User: How can a small helical binder cover a protein surface where oily side chains lie among charged and polar ones, without stranding groups that need water or a hydrogen-bond partner? The target is a tail assembly chaperone, and the minibinder has 71 residues.

Target: MSPVRAIDKLKQAFNVEERSSYSVFKGDELILKIFWSPLTIADRDTINSTLIAMNKGQDEGSLDFALQVIVTKAEDETGTKMFTSGDLPALRREIPLAVLLDIMTKMQGVGEEESPDAVKS

Starting binder: SALEELKELVRELEERVKDGGEEAKLMFRHYKYIVRWIEEGLDNDEYDEEQLELDIKLAEKAAEEVKKLLN

The predicted pose of the binder on its target:
């Protein structure tokens, strides 16, 4: 019997070792440390189907996509999800936009800077 | 195609946000992410029509917000 299956090798390489994190601060106080793994097929299915259900019942906002990615992907250090769909009203109404955009851009990987045009300016 | 139009708008908005504020830049990064999401879904044949139409609508809303933040 092999003690390590092929699927376990793939999960270790691509879901454990590839996990990213981001720490949310308020001043000097650590508020939350968010972890996420690379996107899976199931993540895409969940995000898209949930967006359809949300759109039918509510005003869609420019950030509905971002909120759904956060709810689906954000985990604690142990891999337990930090948010549920029940948190969406509070995220939409009670968390500052700048905080949500900051979290989302870190999780999306688009926060890497392109080379600046000039350092001297 | 709708995807090609969204991708052309990425190029246009990328130049315009260079002179914009932080919120416009963050919203533009969000727009790019949705466009990439759509492209990946189409490449992988993962969409039905309803899901694709919604994601395109969400991309368009994000682009409109970028434009508002630039004005």
């Amino acid at each position: 019997m092999s003690p390590v299956r092929a699927i376990d090798k793939l999960k270790q390489a691509f879901n454990v070792e590839e996990r990213s994190s981001y720490s949310v601060f308020k001043g000097d106080e650590l508020i939350l440390k968010i972890f996420w793994s690379p996107l899976t097929i199931a993540d895409r299915d969940t995000i898209n189907s949930t967006l359809i259900a949300m759109n039918k019942g509510q005003d869609e906002g420019s950030l509905d996509f971002a909120l759904q990615v956060i709810v689906t992907k954000a985990e604690d250090e142990t891999g337990t999800k930090m948010f549920t769909s029940g948190d969406l009203p509070a995220l939409r109404r009670e968390i500052p936009l700048a905080v949500l955009l900051d979290i989302m851009t870190k999780m999306q990987g688009v926060g890497e800077e392109e080379s600046p045009d000039a350092v001297k300016s | 195609s709708a995807l090609e139009e969204l991708k052309e708008l990425v190029r246009e908005l990328e130049e315009r946000v260079k002179d914009g504020g932080e919120e416009a830049k963050l919203m533009f990064r969000h727009y790019k992410y949705i466009v990439r999401w759509i492209e990946e879904g189409l490449d992988n044949d993962e969409y039905d029509e309803e899901q694709l139409e919604l994601d395109i609508k969400l991309a368009e809303k994000a682009a409109e917000e970028v434009k508002k933040l630039l004005n």

Model: It has to match both shape and polarity. All structures and binding effects here are computed predictions, not experimental measurements.

User: What does p.Tyr33Ile do in the binder's second helix?

Model: It ranks worse than the start. Tyr33 lies against target Phe65, Met104 and Gln108, while the isoleucine variant cannot be placed reliably. A shorter, branched side chain probably cannot span that patch.

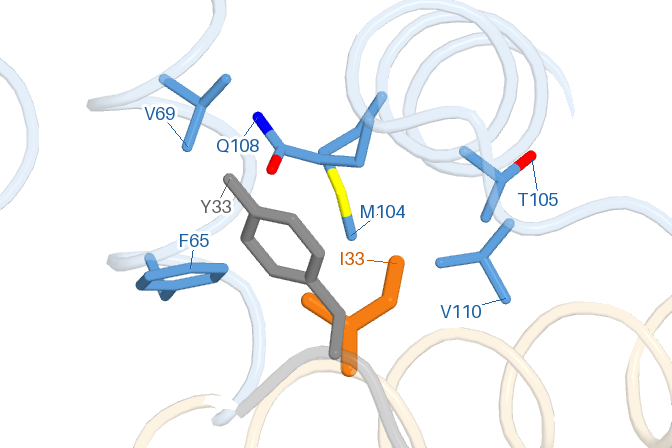
Binder p.Tyr33Ile near target Phe65, Met104 and Gln108, with the old side chain gray, the new one orange and target residues blue. Dashes in these pictures mark polar contacts in a single prediction; the text counts only contacts that most of the models share.

User: What about p.Lys32Asp in helix 2 with p.Ile56Val in helix 3?

Model: The calculation favors the pair, which becomes the running best. Lys32 touches target Val110, whereas Asp32 has no lasting contact, nor does either residue at binder position 56. The contacts do not explain the gain, and neither mutation can be credited alone.

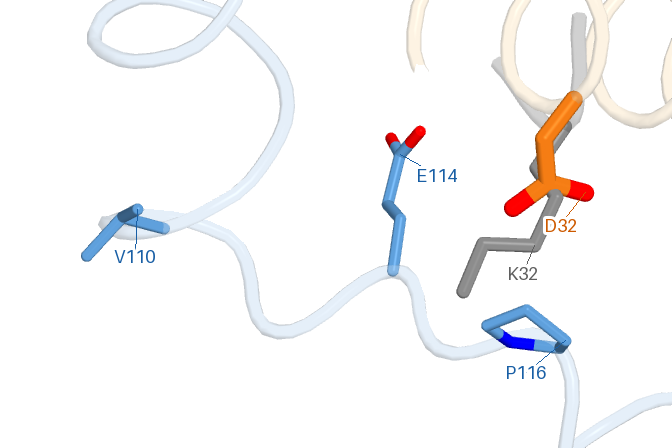
Binder p.Lys32Asp with target Val110, Glu114 and Pro116.

User: On that background, how does p.Leu26Val fare in helix 2?

Model: The modelled interaction gets weaker, so leucine stays. Both side chains meet target Leu101, but valine has less reach and is less suited to a helix, either of which might matter.

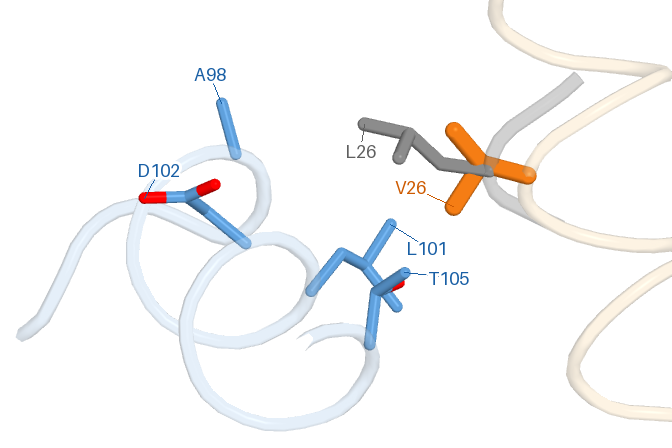
Binder p.Leu26Val beside target Leu101 and Thr105.

User: And reversing a charge in helix 3 with p.Lys61Glu?

Model: The ranking is essentially unchanged, and the running best keeps lysine. Lys61 rests against target Glu60, while glutamate only grazes target Gly61 and Ser62. A positive charge here seems to add little.

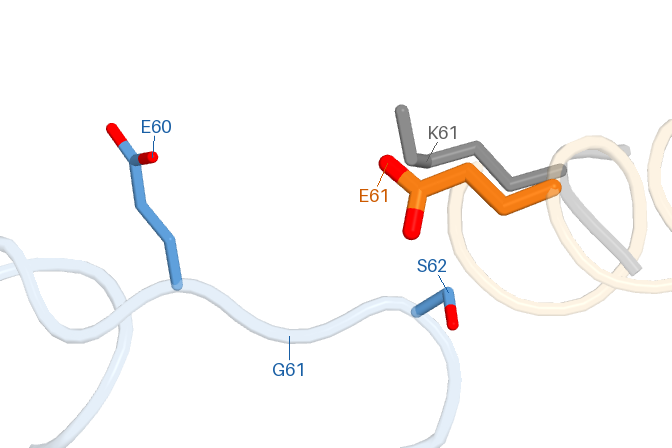
Binder p.Lys61Glu near target Glu60, Gly61 and Ser62.

User: What follows from p.Trp37Gln in helix 2?

Model: It is predicted to impair binding severely. Trp37 nestles among target Leu39, Arg44, Ile47, Asn48 and Phe65, with a hydrogen bond to Asn48 and a backbone-mediated one to Arg44. The variant has no dependable bound structure, plausibly because glutamine cannot replace the broad indole surface.

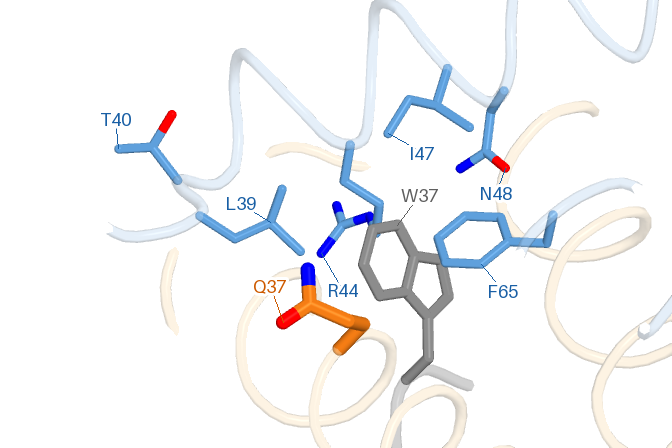
Binder p.Trp37Gln among target Leu39, Arg44, Ile47, Asn48 and Phe65.

User: How about p.Asp55Gln in helix 3?

Model: The modelled interaction gets much stronger, making this the running best. Asp55 only skims target Asn48, Leu51 and Phe65, whereas Gln55 hydrogen-bonds to Asn48. A longer, neutral amide probably reaches that partner while sparing the oily neighbors a charge. Elsewhere, binder Arg29 meets target Val110 and binder Glu65 meets target Ser62, whose backbone loses its hydrogen bond with binder His30.

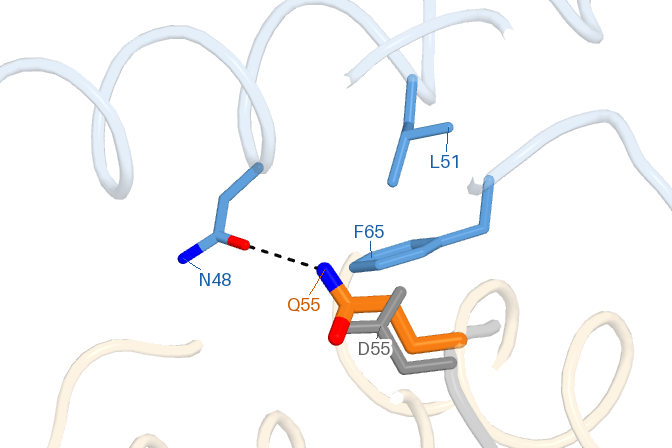
Binder p.Asp55Gln with target Asn48, Leu51 and Phe65.

User: What if helix 3 also takes p.Gln51Lys and p.Lys61His?

Model: That variant ranks far worse. At binder position 51, lysine keeps glutamine's contact with target Ile52 but loses Asn48. Binder His61 trades target Glu60 for Ser62, bonding to its backbone. The loss at Asn48 may matter, but other contacts shift too, and the two effects cannot be separated.

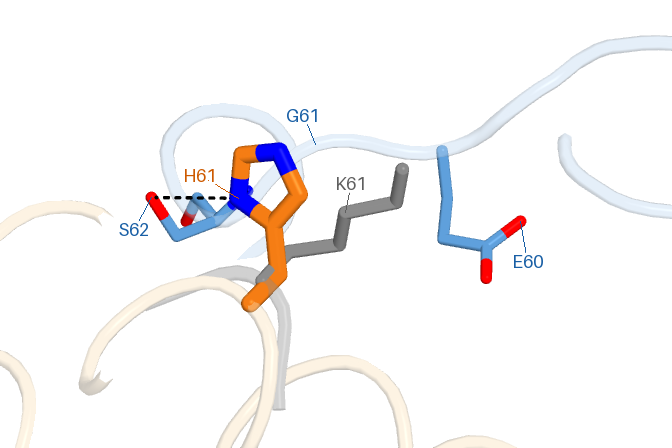
Binder p.Lys61His beside target Glu60, Gly61 and Ser62.

User: Does p.Met27His in helix 2 change anything?

Model: It is strongly disfavored by the calculation. Met27 touches target Leu101, and histidine reaches target Leu97 as well, while binder Leu26 loses target Thr105. A polar ring may suit these leucines less than flexible, nonpolar methionine does.

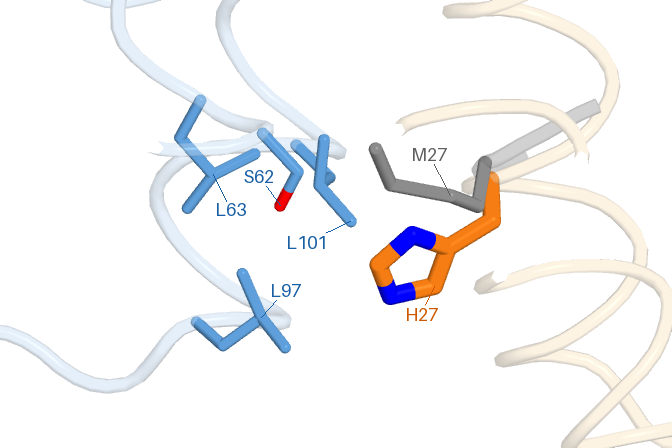
Binder p.Met27His near target Leu97 and Leu101.

User: Where does p.Leu58Phe in helix 3 rank?

Model: It ranks better and joins the running best. Leu58 contacts target Phe65, while phenylalanine extends across target Leu51, Met54, Ser62 and Phe65. The larger ring appears to fill this mostly hydrophobic patch more completely. Binder His30 also gains target Leu101, and binder Lys57 gains target Asn55.

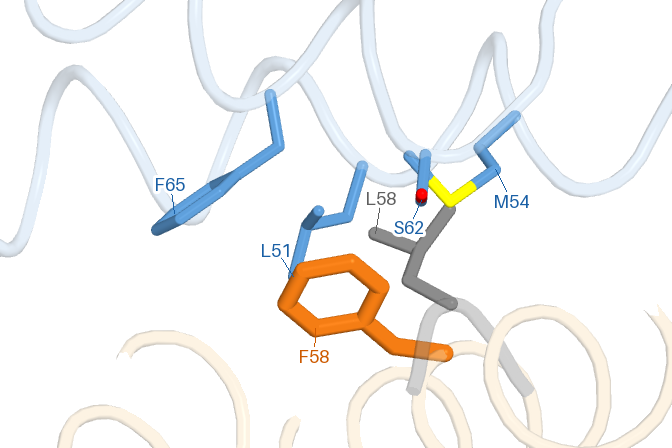
Binder p.Leu58Phe, with the old binder overlaid on the new pose, among target Leu51, Met54, Ser62 and Phe65.

User: What about p.Trp37Asp together with p.Lys57Leu in helix 3?

Model: Predicted binding is greatly impaired. No trustworthy pose remains to preserve Trp37's network around target Arg44 and Asn48, or Lys57's contact with target Asn55. Given the earlier glutamine variant, losing the indole is the likely cause, although Leu57 may contribute.

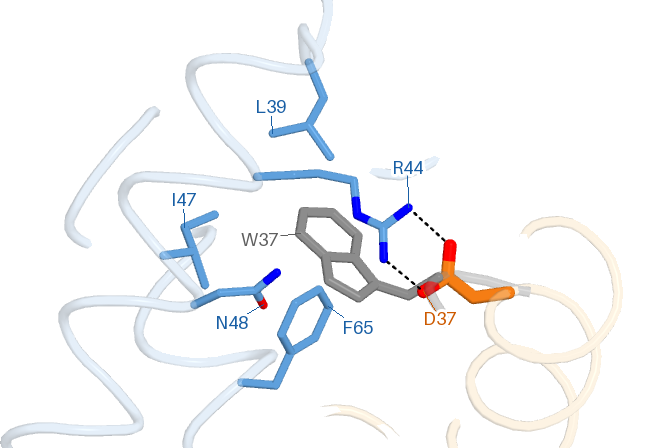
Binder p.Trp37Asp with target Leu39, Arg44, Ile47, Asn48 and Phe65.

User: And p.Phe58Asn?

Model: The modelled interaction becomes much weaker. Asparagine merely brushes target Leu51 and Asn55, giving up the ring's contacts with Met54, Ser62 and Phe65. Together with the leucine comparison, this suggests that the position rewards nonpolar bulk.

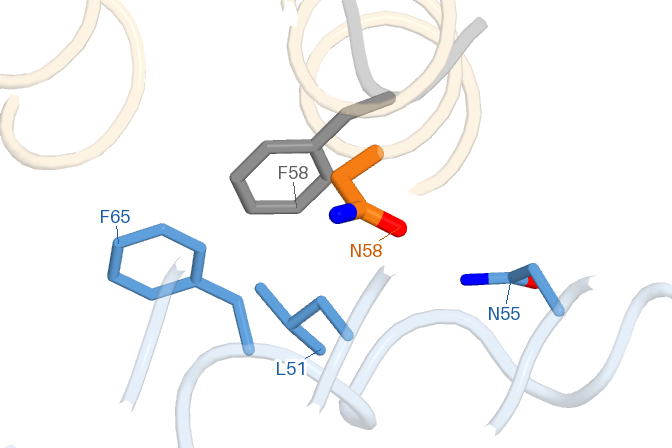
Binder p.Phe58Asn, with the old binder overlaid on the new pose, near target Leu51, Asn55 and Phe65.

User: What happens with p.Gly41Tyr in helix 2?

Model: The calculation disfavors it. Glycine hardly reaches target Arg44, and tyrosine makes only glancing contact with it and target Asn48. Meanwhile binder Glu40 and Glu46 lose Arg44, including Glu46's salt bridge, so the ring may be disturbing its neighbors.

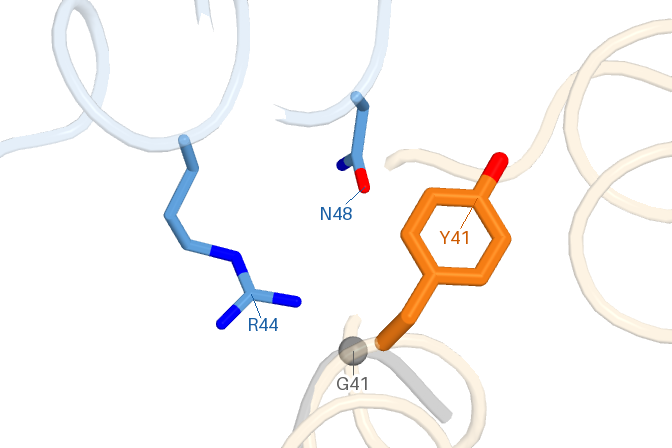
Binder p.Gly41Tyr beside target Arg44 and Asn48.

User: How does p.Tyr31Gln fare in the same helix?

Model: It ranks far worse. Tyr31 has only marginal contact with target Ser62, and glutamine has no persistent partner. However, neighboring binder His30 shifts its hydrogen bond to the backbone of Ser62 and picks up target Phe65 and Ala66, so tyrosine may act indirectly.

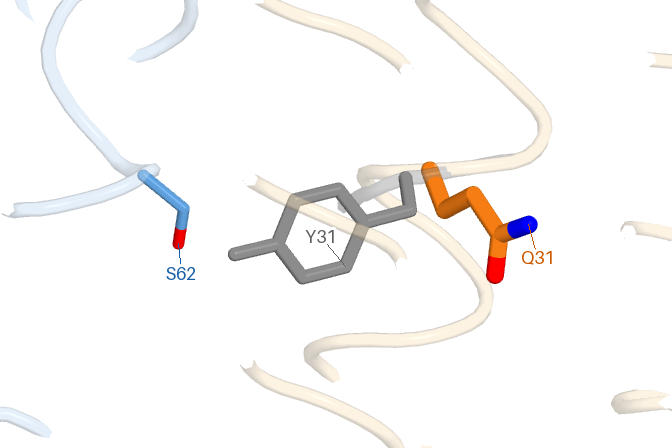
Binder p.Tyr31Gln with target Ser62.

User: And an aromatic replacement, p.Tyr31Trp?

Model: This too is predicted to impair binding sharply. Tryptophan finds no stable target contact, and binder His30 rearranges similarly. In both variants, binder Leu26 also loses target Asp102. Tyrosine's particular shape, more than aromaticity alone, may help seat the helix.

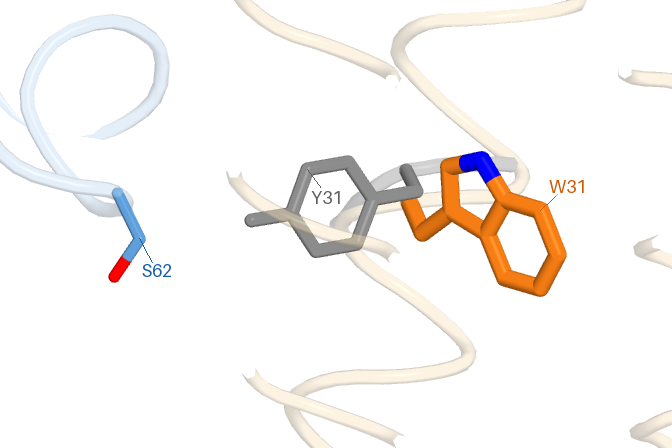
Binder p.Tyr31Trp with target Ser62.

User: What does p.Glu46Asp do in the loop between helices 2 and 3?

Model: It makes the modelled interaction far weaker. Glu46 forms a salt bridge with target Arg44, which aspartate, one methylene shorter, apparently cannot reach. Binder Glu40 pairs with Arg44 instead, seemingly without making up the loss.

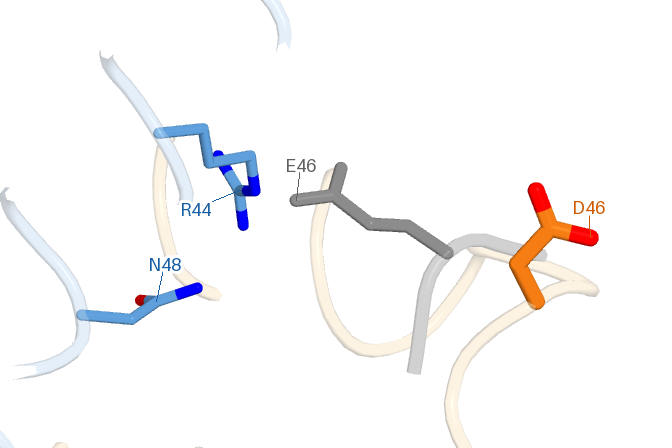
Binder p.Glu46Asp near target Arg44 and Asn48.

User: What about p.Glu23Asp with p.Met27Leu in helix 2?

Model: The pair is heavily disfavored by the calculation. Glu23 lightly touches target Leu97 and Ala98, and aspartate grazes only Ala98. Leu27 retains methionine's contact with target Leu101. Farther away, binder Lys57 loses target Asn55 and binder Phe58 loses target Met54, suggesting a shift in seating that cannot be assigned to either mutation.

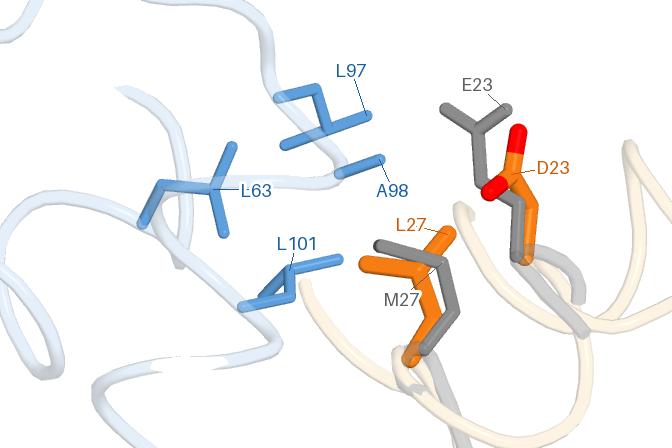
Binder p.Met27Leu and p.Glu23Asp with target Leu63, Leu97, Ala98 and Leu101.

User: Which design ranks best overall?

Model: The one carrying p.Lys32Asp, p.Asp55Gln, p.Ile56Val and p.Leu58Phe. It ranks far better than the start, and its interface is predicted with confidence.

Final binder: SALEELKELVRELEERVKDGGEEAKLMFRHYDYIVRWIEEGLDNDEYDEEQLELQVKFAEKAAEEVKKLLN

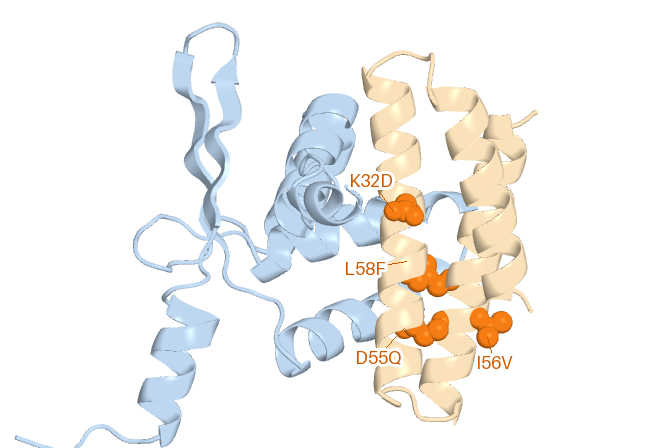
The whole final complex, with the target pale blue, the binder pale orange and side chains that differ from the start as orange spheres.

User: So what does this target want from a binder?

Model: The predictions favor aromatic side chains around target Phe65, supplied by binder Tyr33, Trp37 and Phe58, and nonpolar Leu26 and Met27 against target Leu101. They also favor polar partners with enough reach: neutral Gln55 for target Asn48 and acidic Glu46 for target Arg44. Binder Tyr31 is preferred despite little direct contact, while position 61 tolerates charge reversal.

The calculations argue against shrinking the aromatic residues, putting a polar ring at binder position 27, shortening positions 26 or 46, or adding a bulky ring at position 41 beside the salt bridge.